# Reading a Nanobody Interface, One Substitution at a Time

The target was a virulence factor domain-containing protein from bacteria; the sequence below may be one domain of it.

Target sequence: MPQLITIYWRDIPSQVIAKHGRKSAKVRLSARFQEAIDKAAMRAGRQGSDEYLEDWRRAYEDCGPDLEEKANTRAQALETQFSDDELKRYVKAKGLTPEANPNNTLIKSIQKK

The binder was a nanobody, a single antibody domain that contacts its target mainly through three loops, CDR1, CDR2 and CDR3.

Starting design: QVQLQESGGGLVQAGGSLRLSCAVSGSISDVERYGWYRQAPGKQREFVASIYSNGGTLYRDSVKGRFTISRDNAKNTVYLQMNSLKPEDTAVYYCNAIRFIEDGDYPVSLYWGQGTQVTVSS

Modelled complex:
């Protein structure tokens, strides 16, 4: 089954990969995402540390067979979802999903493990 | 893999200038961004500056306005122009790259040069 893989540092995305066997289609998000990651890492005190590396992760989901279409579609959706203002909110939250509801913050703290 | 080779360090008087260079080679198509870090004796390595594909830059506050990161894509070289140098800028300076990888425990690898010594005397 083909897989759609989103690369994150904490909750900030950076790249999308659609992969099936030896075939893949990769789409990098715009540079503003990596800039946000670096800003968030500085706020979190994780610049240049092993902990910075450990906060990078892959998120997997099944996808249909058109790898290039799936990767491009997901990347465009992420570009729209993360406006510049939204990225600033993620930066202030040290790369974690910004809190608008106290219950959501508790859930995020538990899921960090 | 990615190889990074720094040059341009040395001894300079306070208020002086140096330009560091970082020659980049290897599998560079997957490099996400380049940066400069520094480490003084007995201290942890700290971020100095980074440059992104859109031409954007980021600086630590203590060097902003004095240091400029730039990139020459034709020469595959990253630069750090350091002006108005102070004794507290004394450190080994490291070029750094983040590269996406498909295999491994993490989706990125960090690459470091060997470092170049910058000594600012008063």
């Amino acid at each position: 089954m083909p897989q759609l893989i989103t690369i994150y540092w904490r909750d900030i995305p950076s790249q999308v990969i659609a992969k099936h066997g030896r075939k893949s289609a990769k789409v990098r998000l715009s540079a503003r995402f990596q800039e946000a990651i670096d800003k968030a890492a500085m706020r979190a005190g994780r610049q240049g540390s092993d902990e910075y590396l450990e906060d990078w992760r892959r998120a997997y989901e099944d996808c249909g067979p058109d790898l290039e279409e799936k990767a491009n579609t997901r990347a465009q959706a992420l570009e729209t979802q993360f406006s510049d203002d939204e990225l600033k909110r993620y930066v202030k939250a040290k790369g974690l999903t910004p809190e608008a509801n106290p219950n959501n913050t508790l859930i995020k703290s538990i899921q960090k493990k | 893999q990615v190889q990074l080779q720094e040059s341009g360090g040395g001894l300079v008087q306070a208020g002086g200038s140096l330009r560091l260079s970082c020659a980049v080679s290897g599998s560079i198509s997957d490099v996400e961004r380049y940066g400069w870090y520094r480490q003084a004796p007995g201290k942890q390595r700290e971020f100095v500056a980074s440059i992104y594909s859109n031409g954007g830059t980021l600086y630590r506050d203590s060097v902003k306005g004095r240091f400029t990161i730039s990139r020459d894509n034709a020469k595959n070289t990253v630069y750090l122009q350091m002006n108005s140098l102070k004794p507290e800028d004394t450190a080994v300076y490291y070029c750094n790259a983040i590269r996406f990888i498909e295999d491994g425990d993490y989706p990125v690898s960090l690459y470091w040069g060997q470092g170049t010594q910058v000594t600012v005397s008063s």

Residues are numbered sequentially along each chain as shown, not by an antibody scheme. All the structures here, and all the effects on binding, were computed; none was measured.

In its modelled pose, the starting design spread all three loops over helices, strands and a short loop of the target. In CDR1, the backbones of Ser29, Asp30 and Val31 hydrogen-bonded to target Arg28, Glu32 formed a salt bridge with that same arginine, and Arg33 paired with target Asp38. In CDR2, Tyr52 and Leu58 covered the helix around target Asp38. CDR3 supplied a mostly hydrophobic surface, including Ile98, Phe100, Pro107 and Val108, near target Trp56 and Tyr52. At its edge, Glu102 faced the target's Lys19 and Lys26.

Each mutant below was compared with the working design, meaning the best one so far.

## 1. N54D

Asn54, in CDR2, lay against target Ala31. The substitution swapped its neutral amide for a negatively charged carboxylate.

The mutant was predicted to impair binding severely, so the starting design remained the working design. Asp54 formed a salt bridge with target Arg28, but the whole pose shifted. Val31 lost its backbone hydrogen bond to Arg28, and Glu32 and Arg33 lost their contact with target Gln34. The new charge pair probably did not repay those losses.

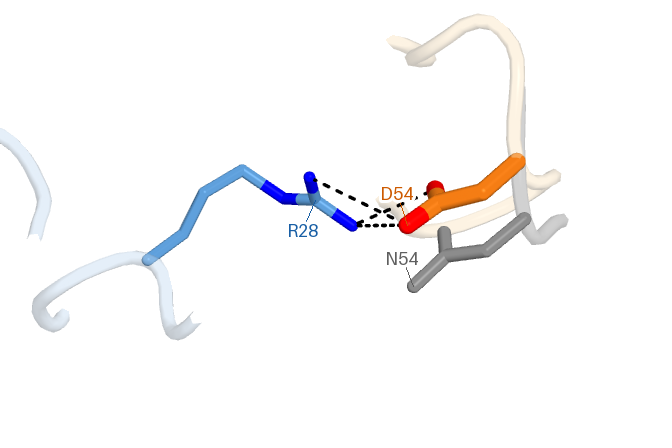
The N54D substitution near target Arg28, with the old side chain gray, the new one orange and the target blue; the old binder is laid onto the new pose. Only one of the repeated predictions is pictured each time, with dashes for its possible hydrogen bonds; only those that persist from model to model count as bonds in the text.

## 2. S29F and R33L

Two CDR1 residues changed together. Ser29 made a backbone hydrogen bond to target Arg28, while Arg33 touched target Gln34 and formed a salt bridge with target Asp38.

This pair was predicted to impair binding, and the working design stood. Phe29 only grazed Arg28, and Leu33 kept the Gln34 contact without the salt bridge. Leucine has no charge to offer Asp38, which may have contributed, but the two effects cannot be separated.

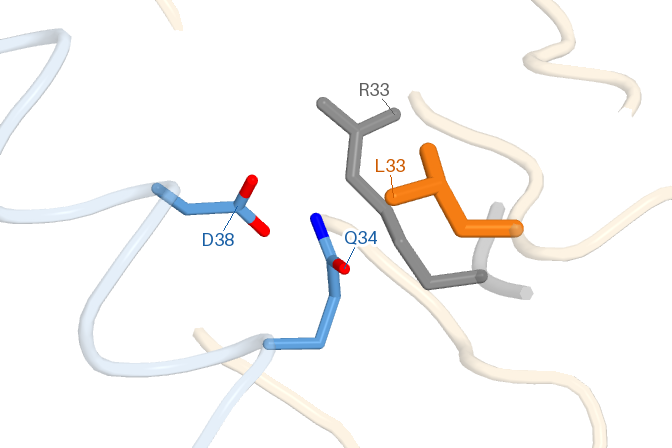
The R33L substitution beside target Gln34 and Asp38.

## 3. V108S

Val108, in CDR3, rested on target Trp56. Serine is smaller and polar.

A severe loss of binding was predicted, and the working design was kept. Ser108 no longer reached Trp56 and made only marginal contact with target Leu53. A small polar side chain is a poor partner for a large aromatic one, a likely part of the reason. Contacts elsewhere also went, including Val31's backbone hydrogen bond to Arg28.

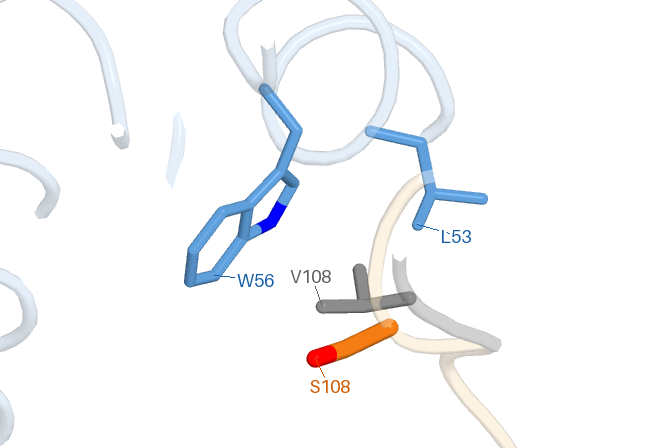
The V108S substitution beside target Leu53 and Trp56.

## 4. S29D and Y52D

Ser29 again offered its backbone to target Arg28. Tyr52, in CDR2, covered target Gln34, Glu35 and Asp38, and hydrogen-bonded to Asp38. Both residues became aspartate.

The double mutant was predicted to impair binding severely and was not carried forward. The model gave no reliable placement, so no new contacts can be described. Asp52 would bring negative charge toward Glu35 and Asp38, so repulsion is a plausible factor, though Asp29 changed at the same time.

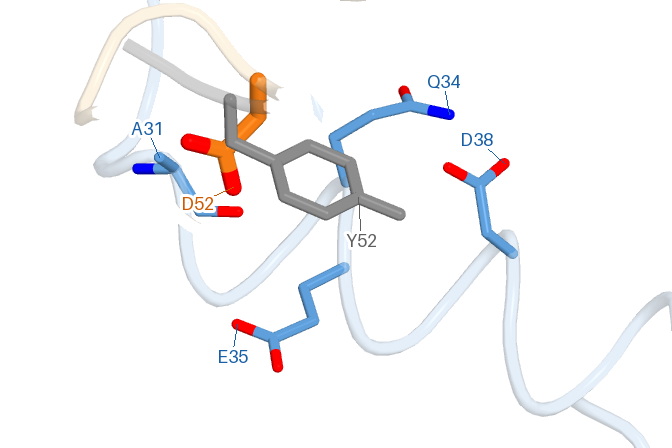
The Y52D substitution near target Ala31, Gln34, Glu35 and Asp38, with the mutant laid onto the earlier design's pose.

## 5. I98F and V108W

Both substitutions enlarged hydrophobic CDR3 residues. Ile98 touched target Tyr52, and Val108 touched target Trp56.

Binding was predicted to be severely impaired, leaving the working design in place. Phe98 moved to target Gln34 and Trp56, while Trp108 held Trp56 and added Leu53. Nearby, Phe100 lost target Ile7, and Gly104 lost its backbone hydrogen bond to target Arg58. The added bulk may have disturbed the loop, but this mutant cannot say which residue was responsible.

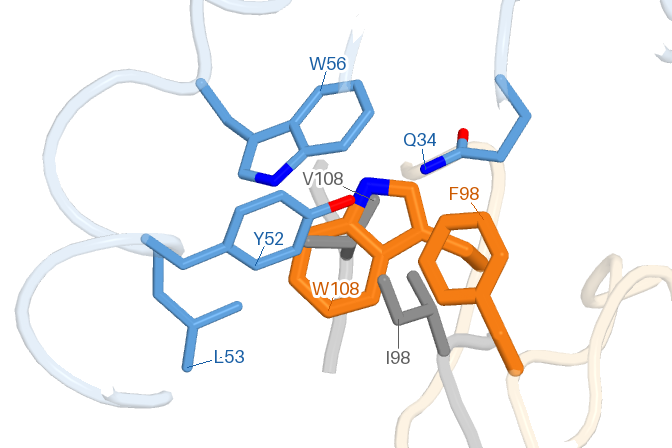
The I98F and V108W substitutions near target Gln34, Tyr52, Leu53 and Trp56.

## 6. Y52W

Here Tyr52 changed alone, from one aromatic residue to a larger one. It had touched target Gln34, Glu35 and Asp38, with a hydrogen bond to Asp38.

The substitution was predicted to impair binding, so tyrosine stayed. Trp52 kept the hydrogen bond and gained target Trp56, but lost Glu35. Around it, several CDR1 contacts with Arg28 and Gln34 disappeared while new hydrogen bonds formed. The larger ring may have fitted less well, although the contacts alone do not settle it.

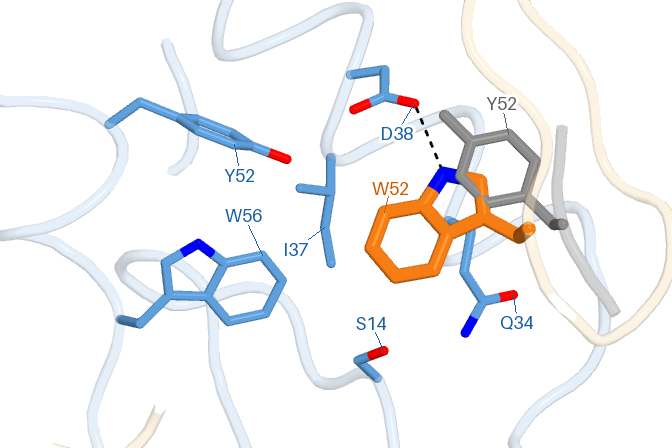
The Y52W substitution among target residues including Gln34, Asp38 and Trp56, with the old binder laid onto the new pose.

## 7. E102K and L110Q

Glu102, in CDR3, formed salt bridges with target Lys19 and Lys26, and its backbone hydrogen-bonded to target Arg58. Leu110 lay against target Tyr52. One substitution reversed a charge; the other replaced a hydrophobic side chain with a polar one.

The mutant was predicted to impair binding severely, and the working design did not change. Lys102 kept only a faint contact with Arg58, and Gln110 shifted to target Leu53. Placing a positive charge among lysines and an arginine probably caused repulsion, although L110Q may have contributed.

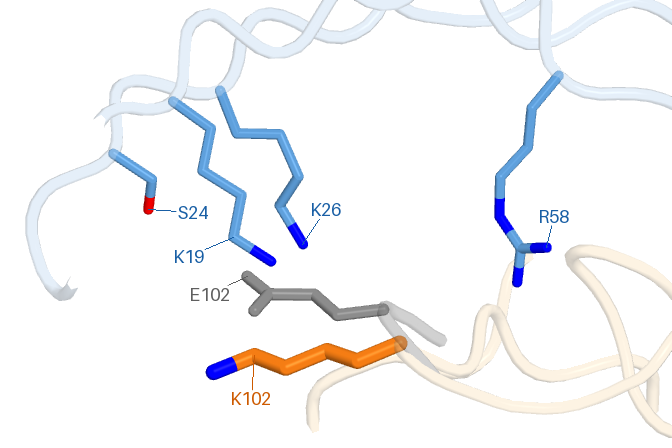
The E102K substitution near target Lys19, Ser24, Lys26 and Arg58.

## 8. I98F

This mutant tested the Ile98 change by itself. Ile98 touched target Tyr52.

Binding was predicted to stay about the same, and the working design was retained. Phe98 again reached target Gln34 and Trp56, while CDR1 lost Val31's hydrogen bond and Arg33's contact with Gln34. One hydrophobic side chain seems able to stand in for another here. The severe loss in the earlier I98F and V108W pair therefore points to Trp108, or to the combination.

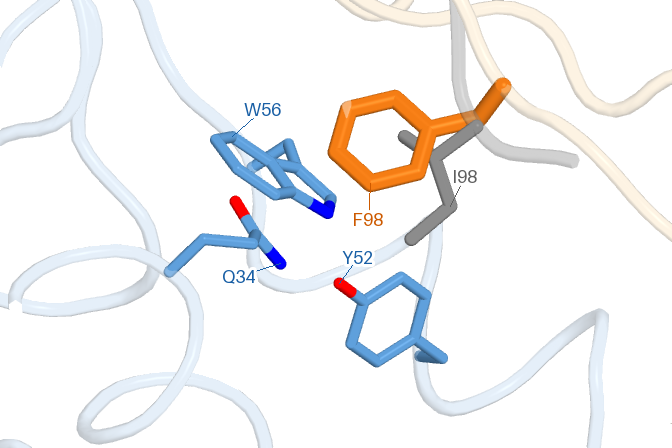
The I98F substitution beside target Gln34, Tyr52 and Trp56.

## 9. G56S and F100Y

Gly56, in CDR2, had no steady target contact. Phe100, in CDR3, touched target Ile7, Ser14, Gln15, Arg28 and Trp56.

Together, the substitutions were predicted to improve binding, and the double mutant became the new working design. Tyr100 hydrogen-bonded to Ser14 and stayed against Gln15 and Arg28, while Ser56 only brushed target Glu35. The hydroxyl of Tyr100 gave the polar Ser14 a partner, a reasonable explanation, but the pair was never split to prove it.

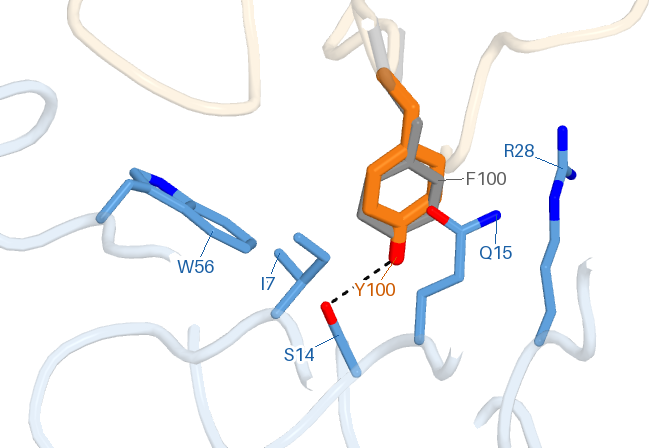
The F100Y substitution among target Ile7, Ser14, Gln15, Arg28 and Trp56.

## 10. L58R and Y106M

Leu58, in CDR2, lay against target Asp38, Lys39 and Met42. Tyr106, in CDR3, touched target Leu53 and Glu54, and its backbone hydrogen-bonded to target Arg58.

A severe loss of binding was predicted, and the working design from the previous section was kept. With no trustworthy pose, the new contacts are unknown. Arg58 of the binder would put a positive charge near target Lys39, a possible source of trouble, but Met106 cannot be excluded.

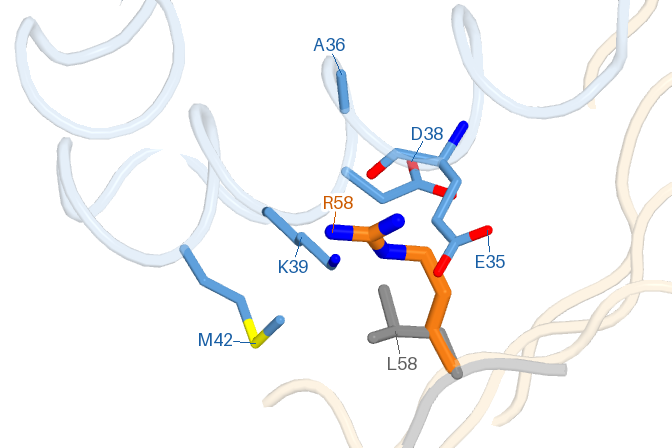
The L58R substitution near target Glu35, Ala36, Asp38, Lys39 and Met42, with the mutant laid onto the earlier design's pose.

## 11. Y100F and P107D

Tyr100 hydrogen-bonded to target Ser14 and touched Gln15 and Arg28. Pro107, also in CDR3, covered target Ile7, Trp56, Arg57 and Arg58.

This mutant was predicted to impair binding severely, so both original residues stayed. Phe100 kept only Gln15. Asp107 formed a salt bridge with target Arg58 but lost the rest of proline's contacts. The charge pair probably did not make up for the lost hydrophobic cover and the lost hydrogen bond, whose shares remain unknown.

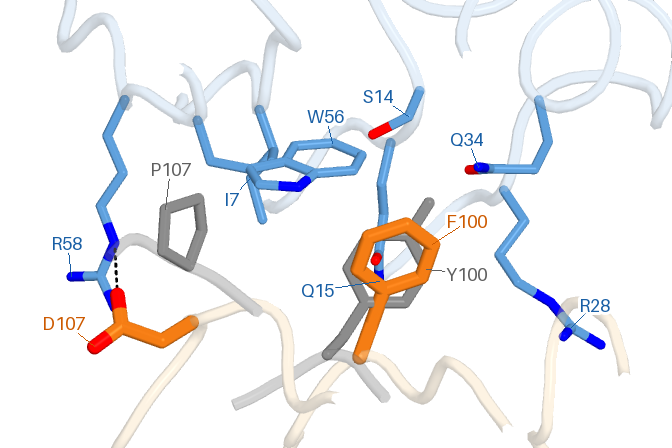
The Y100F and P107D substitutions near target residues including Ser14, Gln15, Trp56 and Arg58.

## 12. Y52S

Tyr52 still covered target Gln34, Glu35 and Asp38 and hydrogen-bonded to Asp38. Serine kept a hydroxyl but removed the aromatic ring.

The predicted effect was a severe impairment of binding, and Tyr52 was retained. The model could not place the mutant reliably, so its contacts cannot be read. Loss of the large aromatic surface is the likeliest explanation.

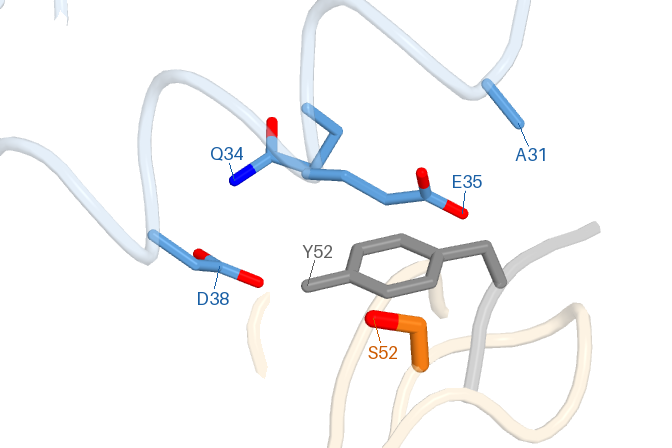
The Y52S substitution near target Ala31, Gln34, Glu35 and Asp38, shown in close-up.

## 13. V108Y

Val108 lay against target Trp56. Tyrosine added both size and a hydroxyl.

Binding was again predicted to be severely impaired, and valine stayed in the working design. Tyr108 actually gained contacts: it touched target Ile7 and Trp56 and hydrogen-bonded to target Gln15. Elsewhere, however, Asp30 lost its backbone hydrogen bond to Arg28, and Glu32 lost Gln34. The larger side chain may have disturbed its surroundings, showing that more local contacts need not mean a better interface.

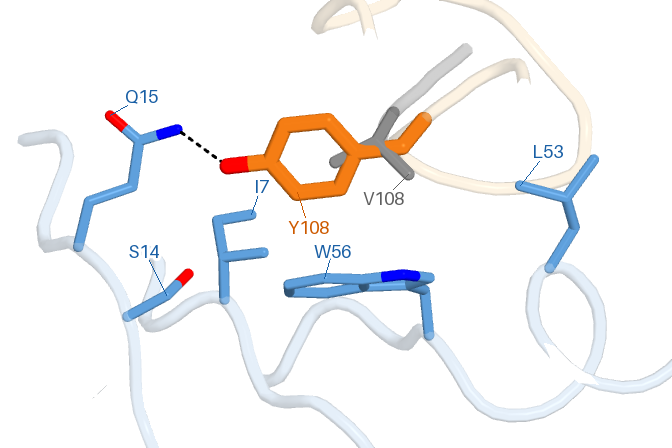
The V108Y substitution near target Ile7, Ser14, Gln15, Leu53 and Trp56.

## 14. E32I

In the working design, Glu32 of CDR1 touched target Gln34 and no longer formed the salt bridge to Arg28 seen at the start. Isoleucine replaced its charge with a hydrophobic side chain.

This single substitution was predicted to improve binding, and the mutant became the working design. Ile32 touched the same Gln34, so the contacts do not explain the gain. One possibility is that an uncharged side chain pays less to give up water on binding.

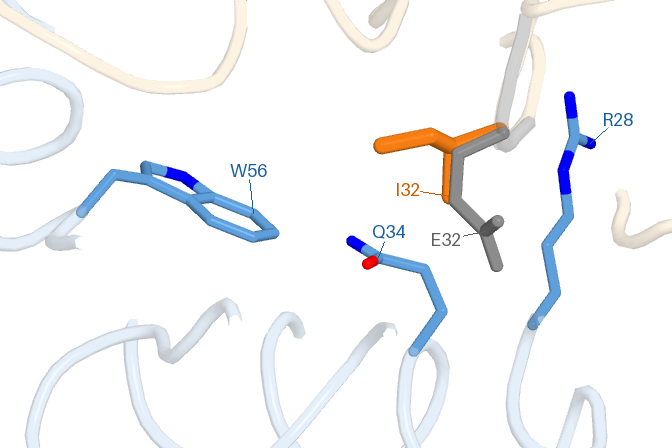
The E32I substitution near target Arg28, Gln34 and Trp56.

## 15. E102D

Glu102 held a salt bridge with target Lys26 and a backbone hydrogen bond to target Arg58. Aspartate kept the charge on a shorter side chain.

No real change in binding was predicted, so the working design stayed as it was. Asp102 preserved the salt bridge but lost the backbone hydrogen bond. Retaining the negative charge probably mattered more than the difference in length.

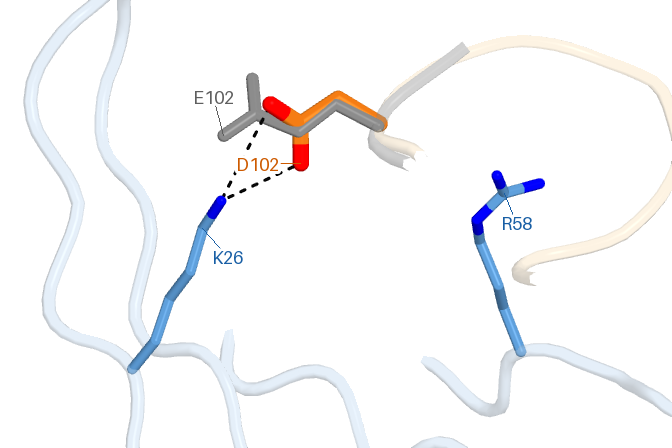
The E102D substitution beside target Lys26 and Arg58.

## 16. N54D and E102D

Asn54 touched target Ala31, while Glu102 held Lys26 and Arg58 as before. Both became aspartate.

The double mutant was predicted to bind about as well as the working design, which was not replaced. Asp54 remained on Ala31, without the salt bridge to Arg28 it had formed in the first mutant. Asp102 kept both of glutamate's interactions. N54D thus appeared harmless where the contacts were preserved, suggesting that its earlier penalty depended on the shifted pose.

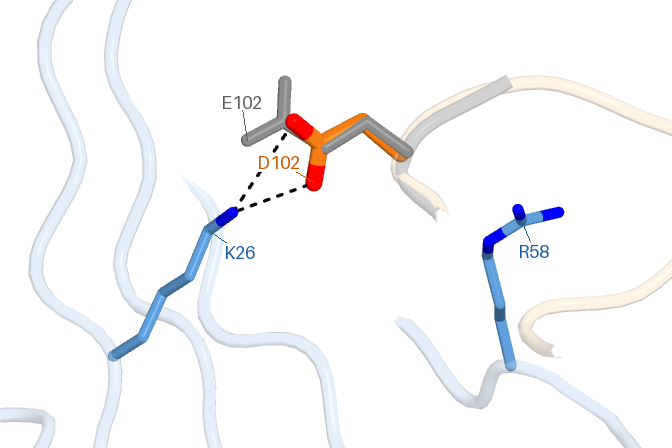
The E102D substitution from the N54D and E102D mutant, beside target Lys26 and Arg58.

## 17. Y100F and Y106S

The side chain of Tyr100 hydrogen-bonded to target Ser14, including its backbone, and touched Gln15 and Arg28. Tyr106 lay on target Leu53 and Glu54, with a backbone hydrogen bond to Arg58.

The pair was predicted to impair binding, and both tyrosines stayed. Phe100 touched Ile7, Ser14, Gln15 and Arg28 but lost the hydrogen bonds. Ser106 kept Leu53 and the backbone bond but lost Glu54. Phenylalanine cannot replace tyrosine's hydroxyl, a likely contributor, though the smaller Ser106 may also have mattered.

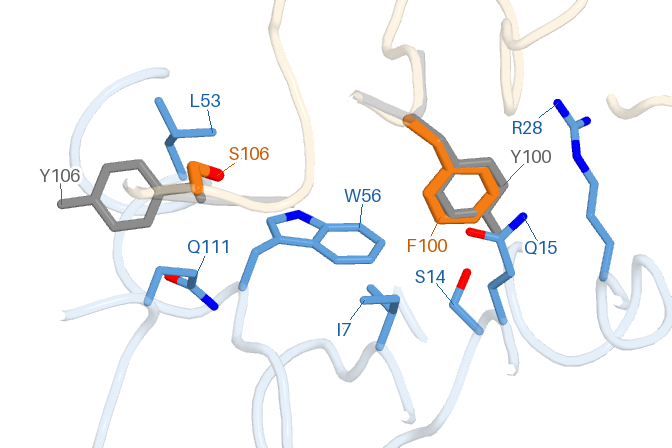
The Y100F and Y106S substitutions near target residues including Ser14, Gln15, Arg28 and Leu53.

## 18. S53P

Ser53, in CDR2, made only slight contact with target Ala31. Proline removed its hydroxyl and stiffened the backbone.

Binding was predicted to be essentially unchanged, and serine was kept. Pro53 made no steady contact with the target. With so little interaction to lose, a neutral result is unsurprising.

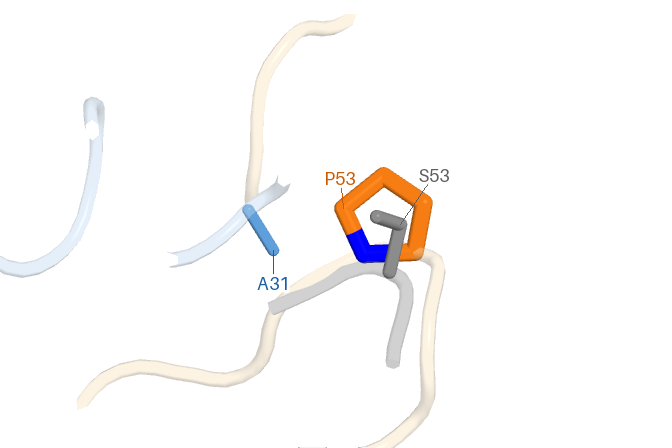
The S53P substitution near target Ala31.

## 19. Y106S and L110E

Tyr106 touched target Leu53 and Glu54 and hydrogen-bonded through its backbone to Arg58; Leu110 lay on target Tyr52. This mutant made both positions more polar.

The prediction was again about the same binding, so the working design was not replaced. The side chain of Ser106 hydrogen-bonded to the backbone of Leu53, and Glu110 shifted to Leu53. These new contacts may have offset the lost ones, although opposing effects could also be hidden in the pair.

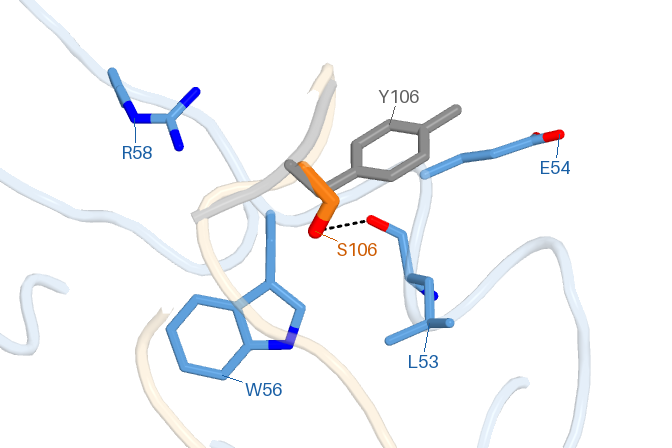
The Y106S substitution near target Leu53, Glu54, Trp56 and Arg58.

## The final design

The best design overall was the E32I mutant, which also carried G56S and F100Y. Its binding was predicted to be much better than that of the starting design.

Final design: QVQLQESGGGLVQAGGSLRLSCAVSGSISDVIRYGWYRQAPGKQREFVASIYSNGSTLYRDSVKGRFTISRDNAKNTVYLQMNSLKPEDTAVYYCNAIRYIEDGDYPVSLYWGQGTQVTVSS

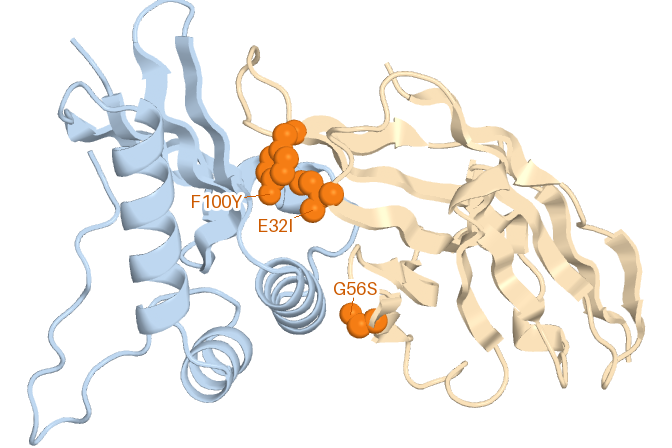
The whole final complex, with the target pale blue, the binder pale orange and the side chains that differ from the start as orange spheres.

## What this target wants from a binder

The predictions favor a tyrosine at position 52, facing target Gln34, Glu35 and Asp38: tryptophan was worse, and serine much worse. Position 108, against target Trp56, favors the medium-sized, hydrophobic valine. Serine and tyrosine were both poor there, and tryptophan failed alongside I98F. Position 98 accepts either isoleucine or phenylalanine.

Near target Lys26, position 102 wants a negative charge, and aspartate serves about as well as glutamate. Lysine is best avoided, though it was tested only with L110Q. At position 32, isoleucine is favored over glutamate.

Other lessons carry more doubt because substitutions came together. Tyrosine at 100 looks useful for its hydrogen bonds to target Ser14. Leu58, Pro107 and Arg33 look worth keeping, the last for its salt bridge with target Asp38. Positions 53 and 54 seem more forgiving, provided the pose holds, and 106 and 110 tolerated one polar pair.

Overall, the predictions favor matching charge at the target's basic edge, keeping well-sized hydrophobic side chains near Trp56, and distrusting any new contact that costs the rest of the interface its hold.